# Refining an antibody against a KTSC domain

The starting design is an antibody Fv modelled against a KTSC domain-containing protein from Bacteroidota.

Target: MPSSVVLRINYHLELKALTVTFISGEIYLYENVPEKIYKEFKASVSKGNYLNRKIKKCYRAKKVL

Starting design: VH: QVQLQQSGPELVRPGVSVKISCKGSGYDFSEDLMHWVKQSHAESLEWIGVILPQVGRINYNQKFKDKATMTVDISSSTAYLELARLTSEDSAIYYCARDLGTLLTIEYWGQGTLVTVSS VL: DIVMTQTPKFLLVSAGDKVTITCKASQSVDYYLTWYQQKPGQSPKLLIYYASLRHAGVPDRFTGSGYGTDFTFTISTVQAEDLAVYFCQQAYGGLVTFGGGTKVEIK

Modelled complex:
Amino acid sequence: MPSSVVLRINYHLELKALTVTFISGEIYLYENVPEKIYKEFKASVSKGNYLNRKIKKCYRAKKVL
Amino acid sequence: QVQLQQSGPELVRPGVSVKISCKGSGYDFSEDLMHWVKQSHAESLEWIGVILPQVGRINYNQKFKDKATMTVDISSSTAYLELARLTSEDSAIYYCARDLGTLLTIEYWGQGTLVTVSS
Amino acid sequence: DIVMTQTPKFLLVSAGDKVTITCKASQSVDYYLTWYQQKPGQSPKLLIYYASLRHAGVPDRFTGSGYGTDFTFTISTVQAEDLAVYFCQQAYGGLVTFGGGTKVEIK
């Protein structure tokens, strides 16, 4: 079963690109993510919940790995 | 300071295997993607693959699936490339390289390991 | 596999000249295009990533542009220390492919 458990996040300010690494080893890049959203995501209690409710619904994703 | 220190040059006979090491320091080895790249000539770079040490996820270039094996030892912060059944076509410089923040973009390259397969 | 066609293969230029190198991808690689410099006897060095972003410490004279299939790398005023082989690299779809390289020599 693919895991939605977030292992790590990286943010690239000049790109406004958020990369999310899952426990499966898959990596997704979310485009045009404001730094404010990244900071809220980083501070969230549940990375999986925040990702599903706020990131996946608002920002286009591309699979990196 | 990020450093990638590769093992020294190898002079080997055809048909044997060689295992190259790459020790990473100055960053979180387990969380960053590690690439391996072959350079046969000054104008010839070939990507072998990438490994995510933390979970062991690997993506190989199809050309190298039966030639190369990438592994890691997180406790020693060391990546390995094993090359099997060497031929003269495998003579090259092999680089390990650290990815730029999971962008699949190579940021920092090791010094390279020369492998020479003699007849 | 995505094929990266890099041209020209060789440039002989004078200091102060503008250098232009192109990479064409056989299919769209979006913005996932990177440029490297490899000076004689050295490992490659990252110059430009995401088509147009300079890596930290890279001088202003190095620029990149493009999207999709057609990418351009420029050295606005080439200097003696820019003698190197330059490579493009794509990373679309979880696979990495390099261009064939461009050797730049300074007369």
């Amino acid at each position: 079963m693919p895991s939605s458990v977030v292992l790590r996040i990286n943010y690239h300010l000049e790109l406004k690109a958020l990369t999310v690494t899952f426990i499966s080893g898959e990596i997704y890049l979310y485009e045009n993510v404001p730094e404010k959203i990244y900071k809220e995501f980083k501070a969230s209690v549940s990375k999986g919940n925040y990702l599903n409710r706020k990131i996946k619904k608002c920002y286009r994703a591309k699979k990196v790995l | 300071q990020v450093q990638l220190q590769q093992s020294g040059p190898e002079l080997v006979r055809p048909g044997v295997s060689v295992k190259i090491s790459c020790k990473g320091s100055g960053y979180d080895f387990s969380e960053d993607l590690m690439h391996w790249v072959k350079q046969s000539h000054a104008e010839s770079l070939e990507w072998i693959g990438v490994i995510l040490p933390q979970v062991g996820r690997i993506n190989y270039n199809q050309k190298f699936k039966d030639k190369a094996t990438m592994t890691v030892d997180i406790s020693s912060s060391t990546a390995y490339l094993e090359l099997a059944r060497l031929t003269s076509e495998d003579s090259a410089i092999y680089y390990c390289a650290r990815d730029l923040g999971t962008l699949l973009t190579i940021e920092y390259w090791g010094q390279g390991t020369l492998v020479t397969v003699s007849s | 596999d995505i094929v990266m066609t890099q041209t020209p293969k060789f440039l002989l230029v004078s200091a102060g000249d503008k250098v232009t190198i192109t990479c064409k991808a056989s299919q769209s690689v979006d913005y996932y295009l990177t440029w490297y410099q490899q000076k004689p006897g050295q490992s490659p060095k990252l110059l430009i990533y995401y088509a147009s972003l300079r890596h930290a410490g890279v001088p202003d004279r190095f620029t990149g542009s493009g999207y999709g299939t057609d990418f351009t790398f420029t050295i606005s005023t080439v200097q003696a220390e820019d003698l190197a082989v330059y490579f493009c690299q794509q990373a679309y779809g979880g696979l990495v492919t390099f261009g064939g390289g461009t050797k730049v020599e300074i007369k």

Antibody residues are marked HC (heavy chain) or LC (light chain) and numbered sequentially along each chain; unmarked residues are the target's. Structures, and every verdict on binding, come from computation rather than measurement.

The Fv sits mainly on the target's strands. HC Glu31 forms a salt bridge with Arg8, and HC Leu33 rests on Ile27 and Leu65. In CDR-H3, HC Thr102 hydrogen-bonds to Asn10 and Thr19, while HC Leu103 meets His12 and Leu15. The light chain reaches Leu15 and Lys62. Each step modifies the incumbent, the best design so far.

## Step 1: Both chains

With HC L33Y, HC L104Y, LC D30E and LC G94S, predicted affinity falls sharply. HC Tyr33 keeps Ile27 but loses Leu65, HC Tyr104 adds Leu29, and LC Glu30 trades Lys62 for Arg60. The Fv shifts, perhaps to accommodate two bulky rings, though no single replacement can be blamed.

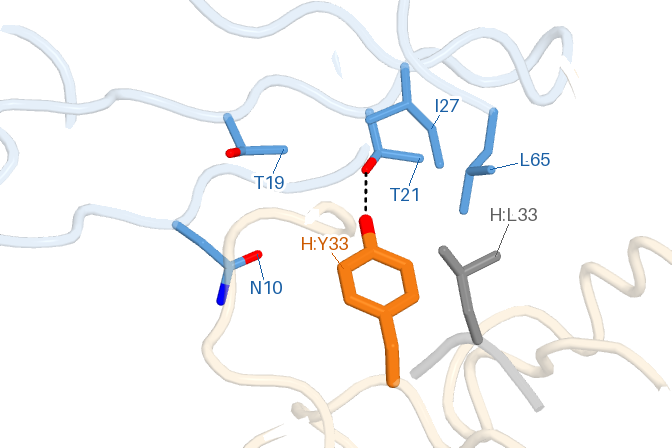
HC L33Y near Ile27 and Leu65, with the old side chain gray, the new one orange and target residues blue. The close-ups each come from a single predicted structure, whose polar contacts are dashed; the description keeps to bonds found in a majority of the models.

## Step 2: HC 33 and 103

HC L33R with HC L103F is expected to hurt. HC Arg33 brings charge against hydrophobic Ile27 and lets go of Leu65. HC Phe103 leaves His12 and Leu15 for Leu29, Lys63 and Val64. Either disruption could be responsible.

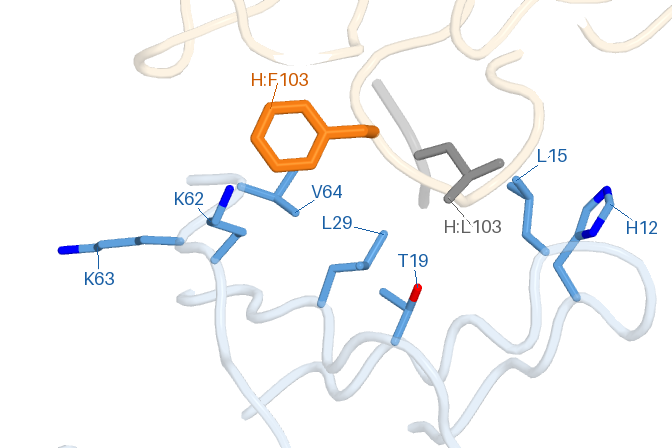
HC L103F with His12, Leu15, Leu29, Lys63 and Val64.

## Step 3: HC 54

HC Q54M leaves predicted affinity about level. Methionine lies against Leu7 just as glutamine does, so a greasier side chain here seems to add little. The incumbent stays.

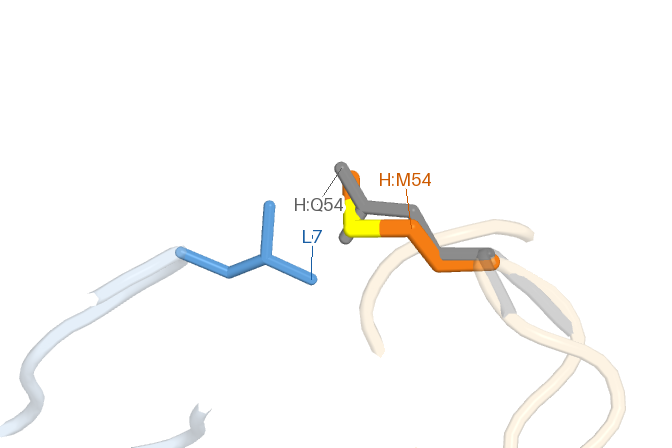
HC Q54M beside Leu7.

## Step 4: HC 55 and 102

Combining HC V55W and HC T102M is expected to hurt badly. HC Trp55 settles on Leu7 and Ile23, while HC Gln54 loses Leu7. HC Met102 touches Arg8, Thr19 and Ile27 but gives up threonine's hydrogen bonds. The added hydrophobic contact apparently cannot offset the disturbance.

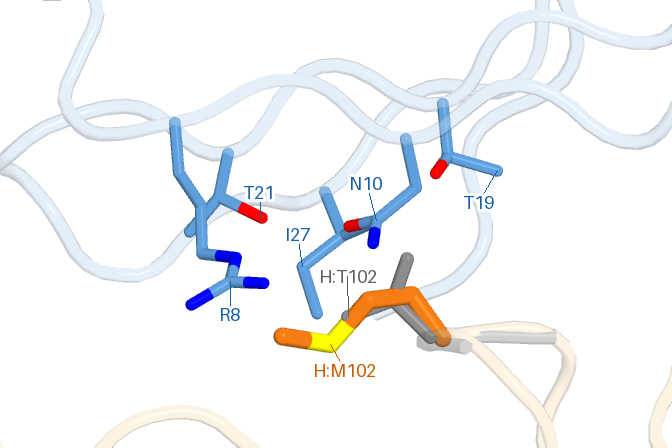
HC T102M among Arg8, Asn10, Thr19 and Ile27.

## Step 5: HC 54

Predicted affinity rises with HC Q54E. Glutamate, nearly glutamine's shape, retains Leu7 and joins HC Glu31 in pairing with Arg8. Since methionine makes no difference here, the negative charge probably explains the gain. This design becomes the incumbent.

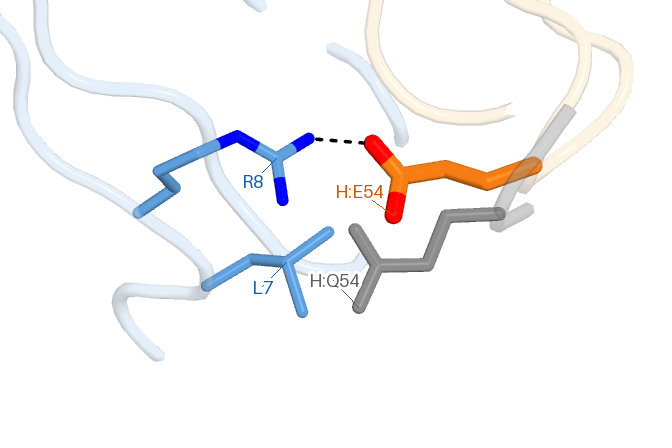
HC Q54E with Leu7 and Arg8.

## Step 6: Across the heavy chain

Together, HC D32H, R57K, I58T and T102I are expected to make little difference. HC positions 32 and 58 have little or no target contact. HC Lys57 sheds both Glu26 and an unfavorable approach to Lys63. HC Ile102 exchanges Ile27 and the Thr19 hydrogen bond for contact with His12. Gains and losses may cancel, and none of these replacements is kept.

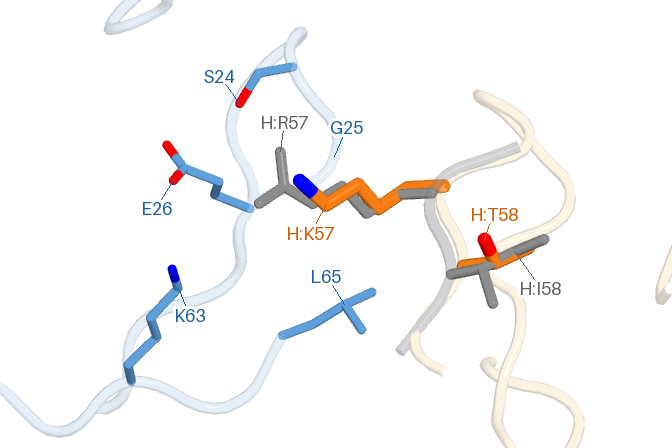
HC R57K and HC I58T near Gly25, Glu26, Lys63 and Leu65.

## Step 7: HC 31 and 59

HC E31W and HC N59W lower predicted affinity. HC Trp31 still lies against Arg8 and makes a backbone hydrogen bond with it, but cannot form a salt bridge. HC Trp59 gains Gly25 and Leu65. The missing charge pair is a plausible cause, though not an isolated one.

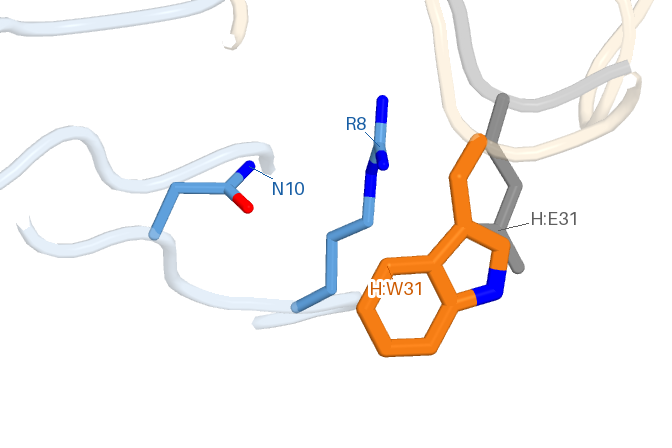
HC E31W near Arg8 and Asn10.

## Step 8: HC 33 and 54

A steep fall in predicted affinity follows HC L33F with HC E54R. HC Phe33 stays on Ile27, but HC Arg54 loses Leu7 and the salt bridge, scarcely reaching Arg8, and the Fv shifts. Charge repulsion would fit step 5, although the larger ring may contribute.

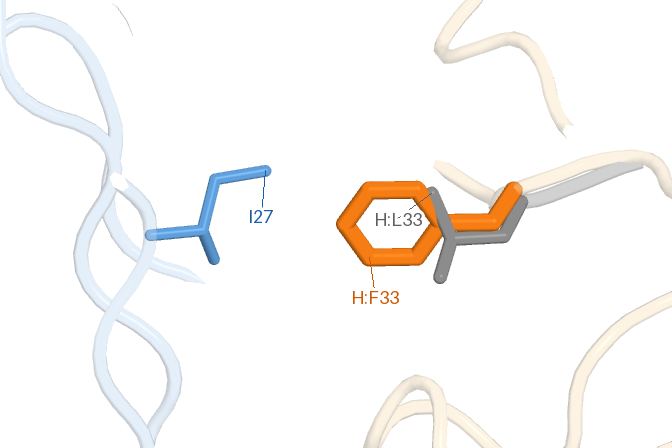
HC L33F beside Ile27, with the old binder overlaid on the new pose.

## Step 9: HC 57

Alone, HC R57K leaves predicted affinity essentially unchanged. Lysine keeps Gly25 and Leu65 while moving away from both negative Glu26 and positive Lys63, possibly an even trade. The incumbent retains arginine.

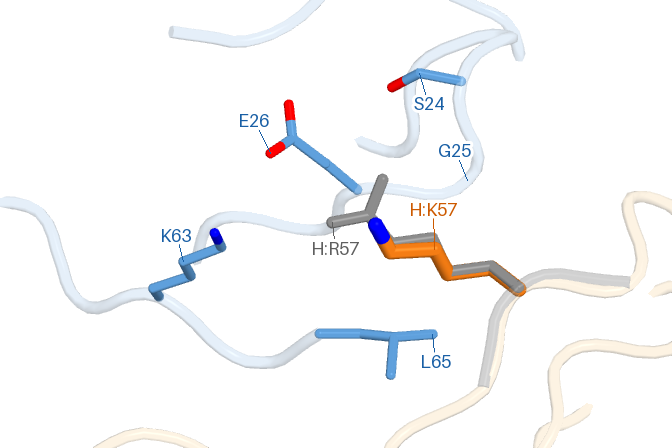
HC R57K with Gly25, Glu26, Lys63 and Leu65.

## Step 10: HC 102 and LC 53

The pair HC T102K and LC L53Y is expected to help. HC Lys102 lays its long chain over Thr19 and Ile27 and hydrogen-bonds to Asn10 and Thr21, despite the like charge of nearby Arg8. LC Tyr53 keeps Leu15 and adds a hydrogen bond to the Glu14 backbone. Both combine packing with polar contact, so either may supply the gain. Both enter the incumbent.

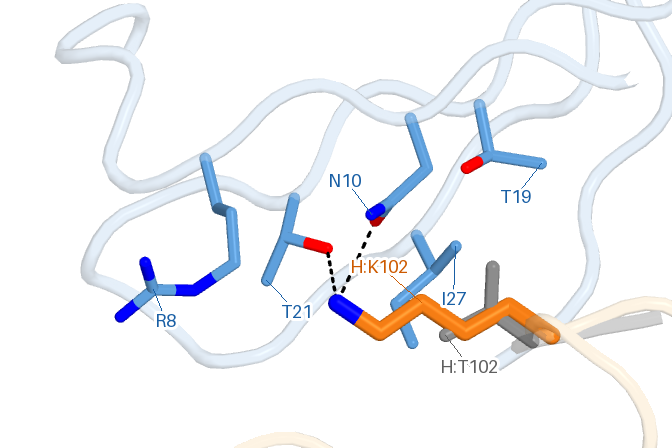
HC T102K among Arg8, Asn10, Thr19, Thr21 and Ile27.

## Step 11: LC 30

Predicted affinity holds steady with LC D30E. The longer acid forms salt bridges with Arg60 and Lys62 but remains close to the target's Glu31, and HC Leu103 loses Leu15. New salt bridges need not bring a net gain, and aspartate stays.

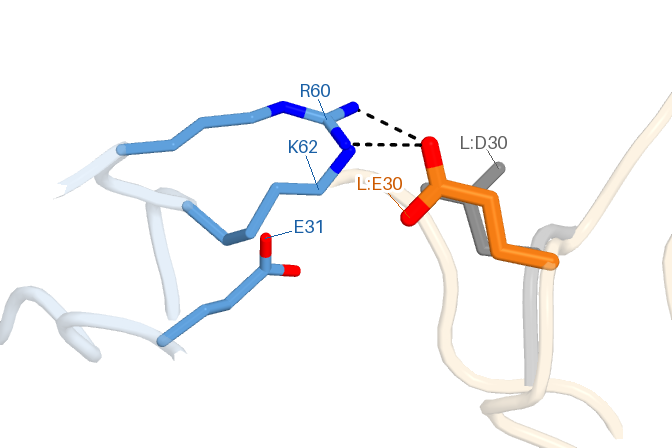
LC D30E with the target's Glu31, Arg60 and Lys62.

## Step 12: HC 57 and CDR-L3

HC R57K with LC A91G, G93T and G94L raises predicted affinity. LC Leu94 packs against Lys63 and Val64, which glycine only grazes. LC Gly91 preserves a backbone hydrogen bond to Lys62, and LC Tyr92 gains another; LC Thr93 makes no lasting contact. HC Lys57 again keeps Gly25 and Leu65. Its neutrality in step 9 suggests the benefit comes from the CDR-L3 group. All four replacements carry forward.

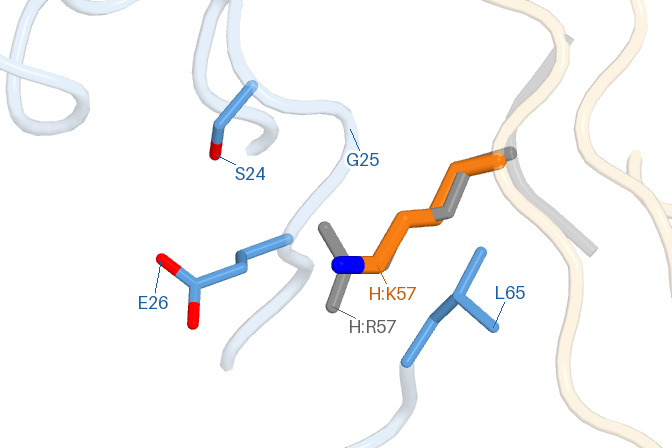
HC R57K near Ser24, Gly25, Glu26 and Leu65.

## Step 13: HC 101

HC G101Q is expected neither to help nor to hurt. Glutamine lies against His12 and hydrogen-bonds to it, taking over from glycine's backbone bond, while HC Leu103 loses His12. This looks like one contact exchanged for another, and glycine remains.

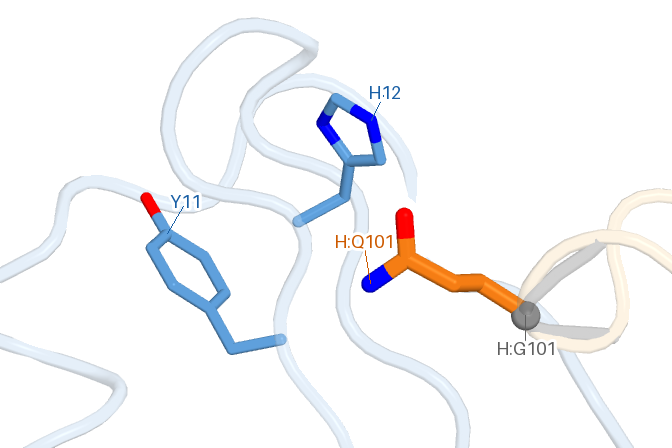
HC G101Q beside Tyr11 and His12.

## Step 14: HC 33 and LC 92

Under HC L33F and LC Y92I, predicted affinity falls a long way. HC Phe33 adds Val64 and Leu65 to Ile27, but LC Ile92 loses tyrosine's packing and backbone hydrogen bond with Lys62. CDR-H3 also loses contacts with Thr19 and Leu15. The ring may crowd its neighbors, or the weaker hold on Lys62 may dominate.

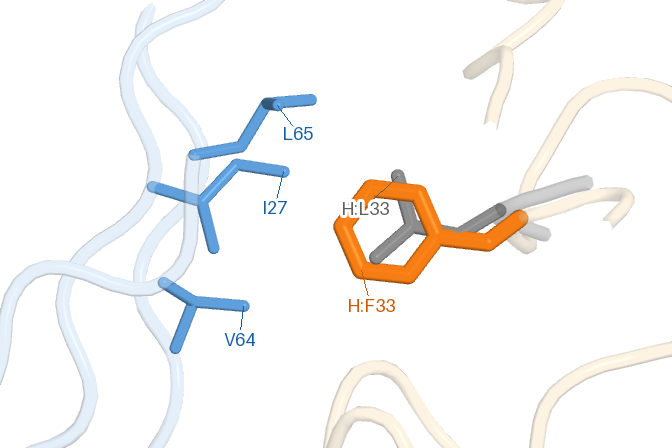
HC L33F with Ile27, Val64 and Leu65.

## Step 15: CDR-H2, CDR-H3 and the LC framework

HC K57W, HC K102S, HC L103I and LC Y49V are expected to hurt greatly. HC Ser102 lacks lysine's hydrogen bonds to Asn10 and Thr21, and HC Ile103 abandons His12 and Leu15 for Leu29. HC Trp57 and LC Val49 keep their predecessors' partners, which points tentatively to CDR-H3.

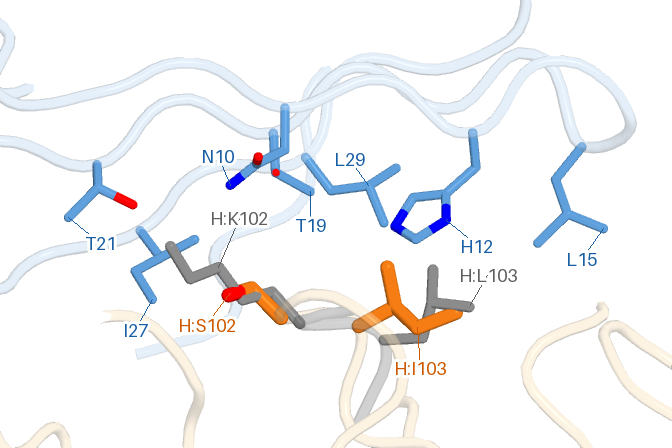
HC K102S and HC L103I with Asn10, His12, Leu15, Thr21 and Leu29.

## Step 16: LC 30

On this incumbent, LC D30E again leaves predicted affinity about the same. Either acid pairs with Arg60 and sits near the target's Glu31, so the extra length offers no evident advantage.

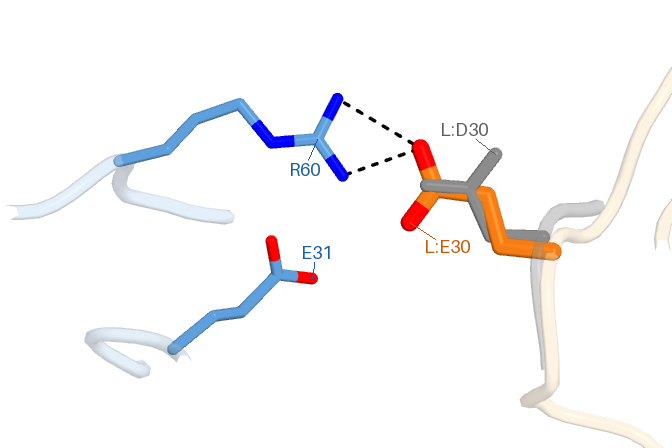
LC D30E near the target's Glu31 and Arg60.

## What the target wants

The best design comes from step 12, with a confidently modelled interface and predicted affinity far above the start. It carries HC Q54E, R57K and T102K, and LC L53Y, A91G, G93T and G94L.

Final design: VH: QVQLQQSGPELVRPGVSVKISCKGSGYDFSEDLMHWVKQSHAESLEWIGVILPEVGKINYNQKFKDKATMTVDISSSTAYLELARLTSEDSAIYYCARDLGKLLTIEYWGQGTLVTVSS VL: DIVMTQTPKFLLVSAGDKVTITCKASQSVDYYLTWYQQKPGQSPKLLIYYASYRHAGVPDRFTGSGYGTDFTFTISTVQAEDLAVYFCQQGYTLLVTFGGGTKVEIK

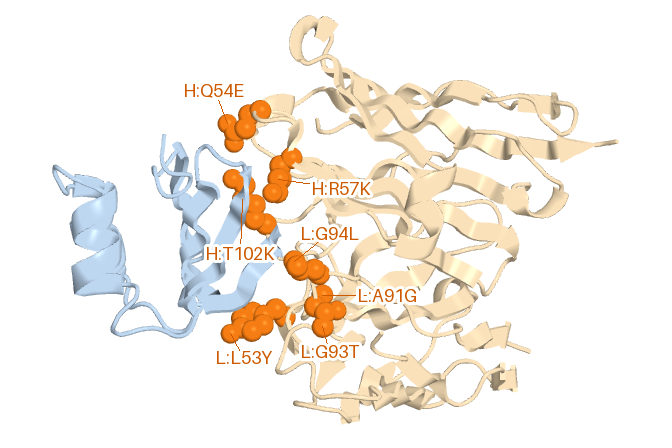
The final complex, with the target pale blue, the binder pale orange and side chains that differ from the start as orange spheres.

The predictions favor acids at HC 31 and 54 facing Arg8, with HC Glu54 the only gain traced to a single replacement. At HC 102 they favor lysine, which packs and hydrogen-bonds across the strands, although isoleucine is tolerated in one combination. Around Leu15, the favored design uses HC Leu103 and LC Tyr49, Tyr50 and Tyr53. Along Lys62 to Val64, it uses CDR-L3 backbone hydrogen bonds, with packing from LC Tyr92, LC Leu94 and HC Leu104.

There is latitude for either acid at LC 30, arginine or lysine at HC 57, and glycine or glutamine at HC 101. The predictions discourage removing or reversing the acids near Arg8, enlarging HC Leu33 over Ile27, and replacing HC Leu103 with residues that stray from His12 and Leu15. These cautions all rest on combined replacements, so individual blame remains uncertain.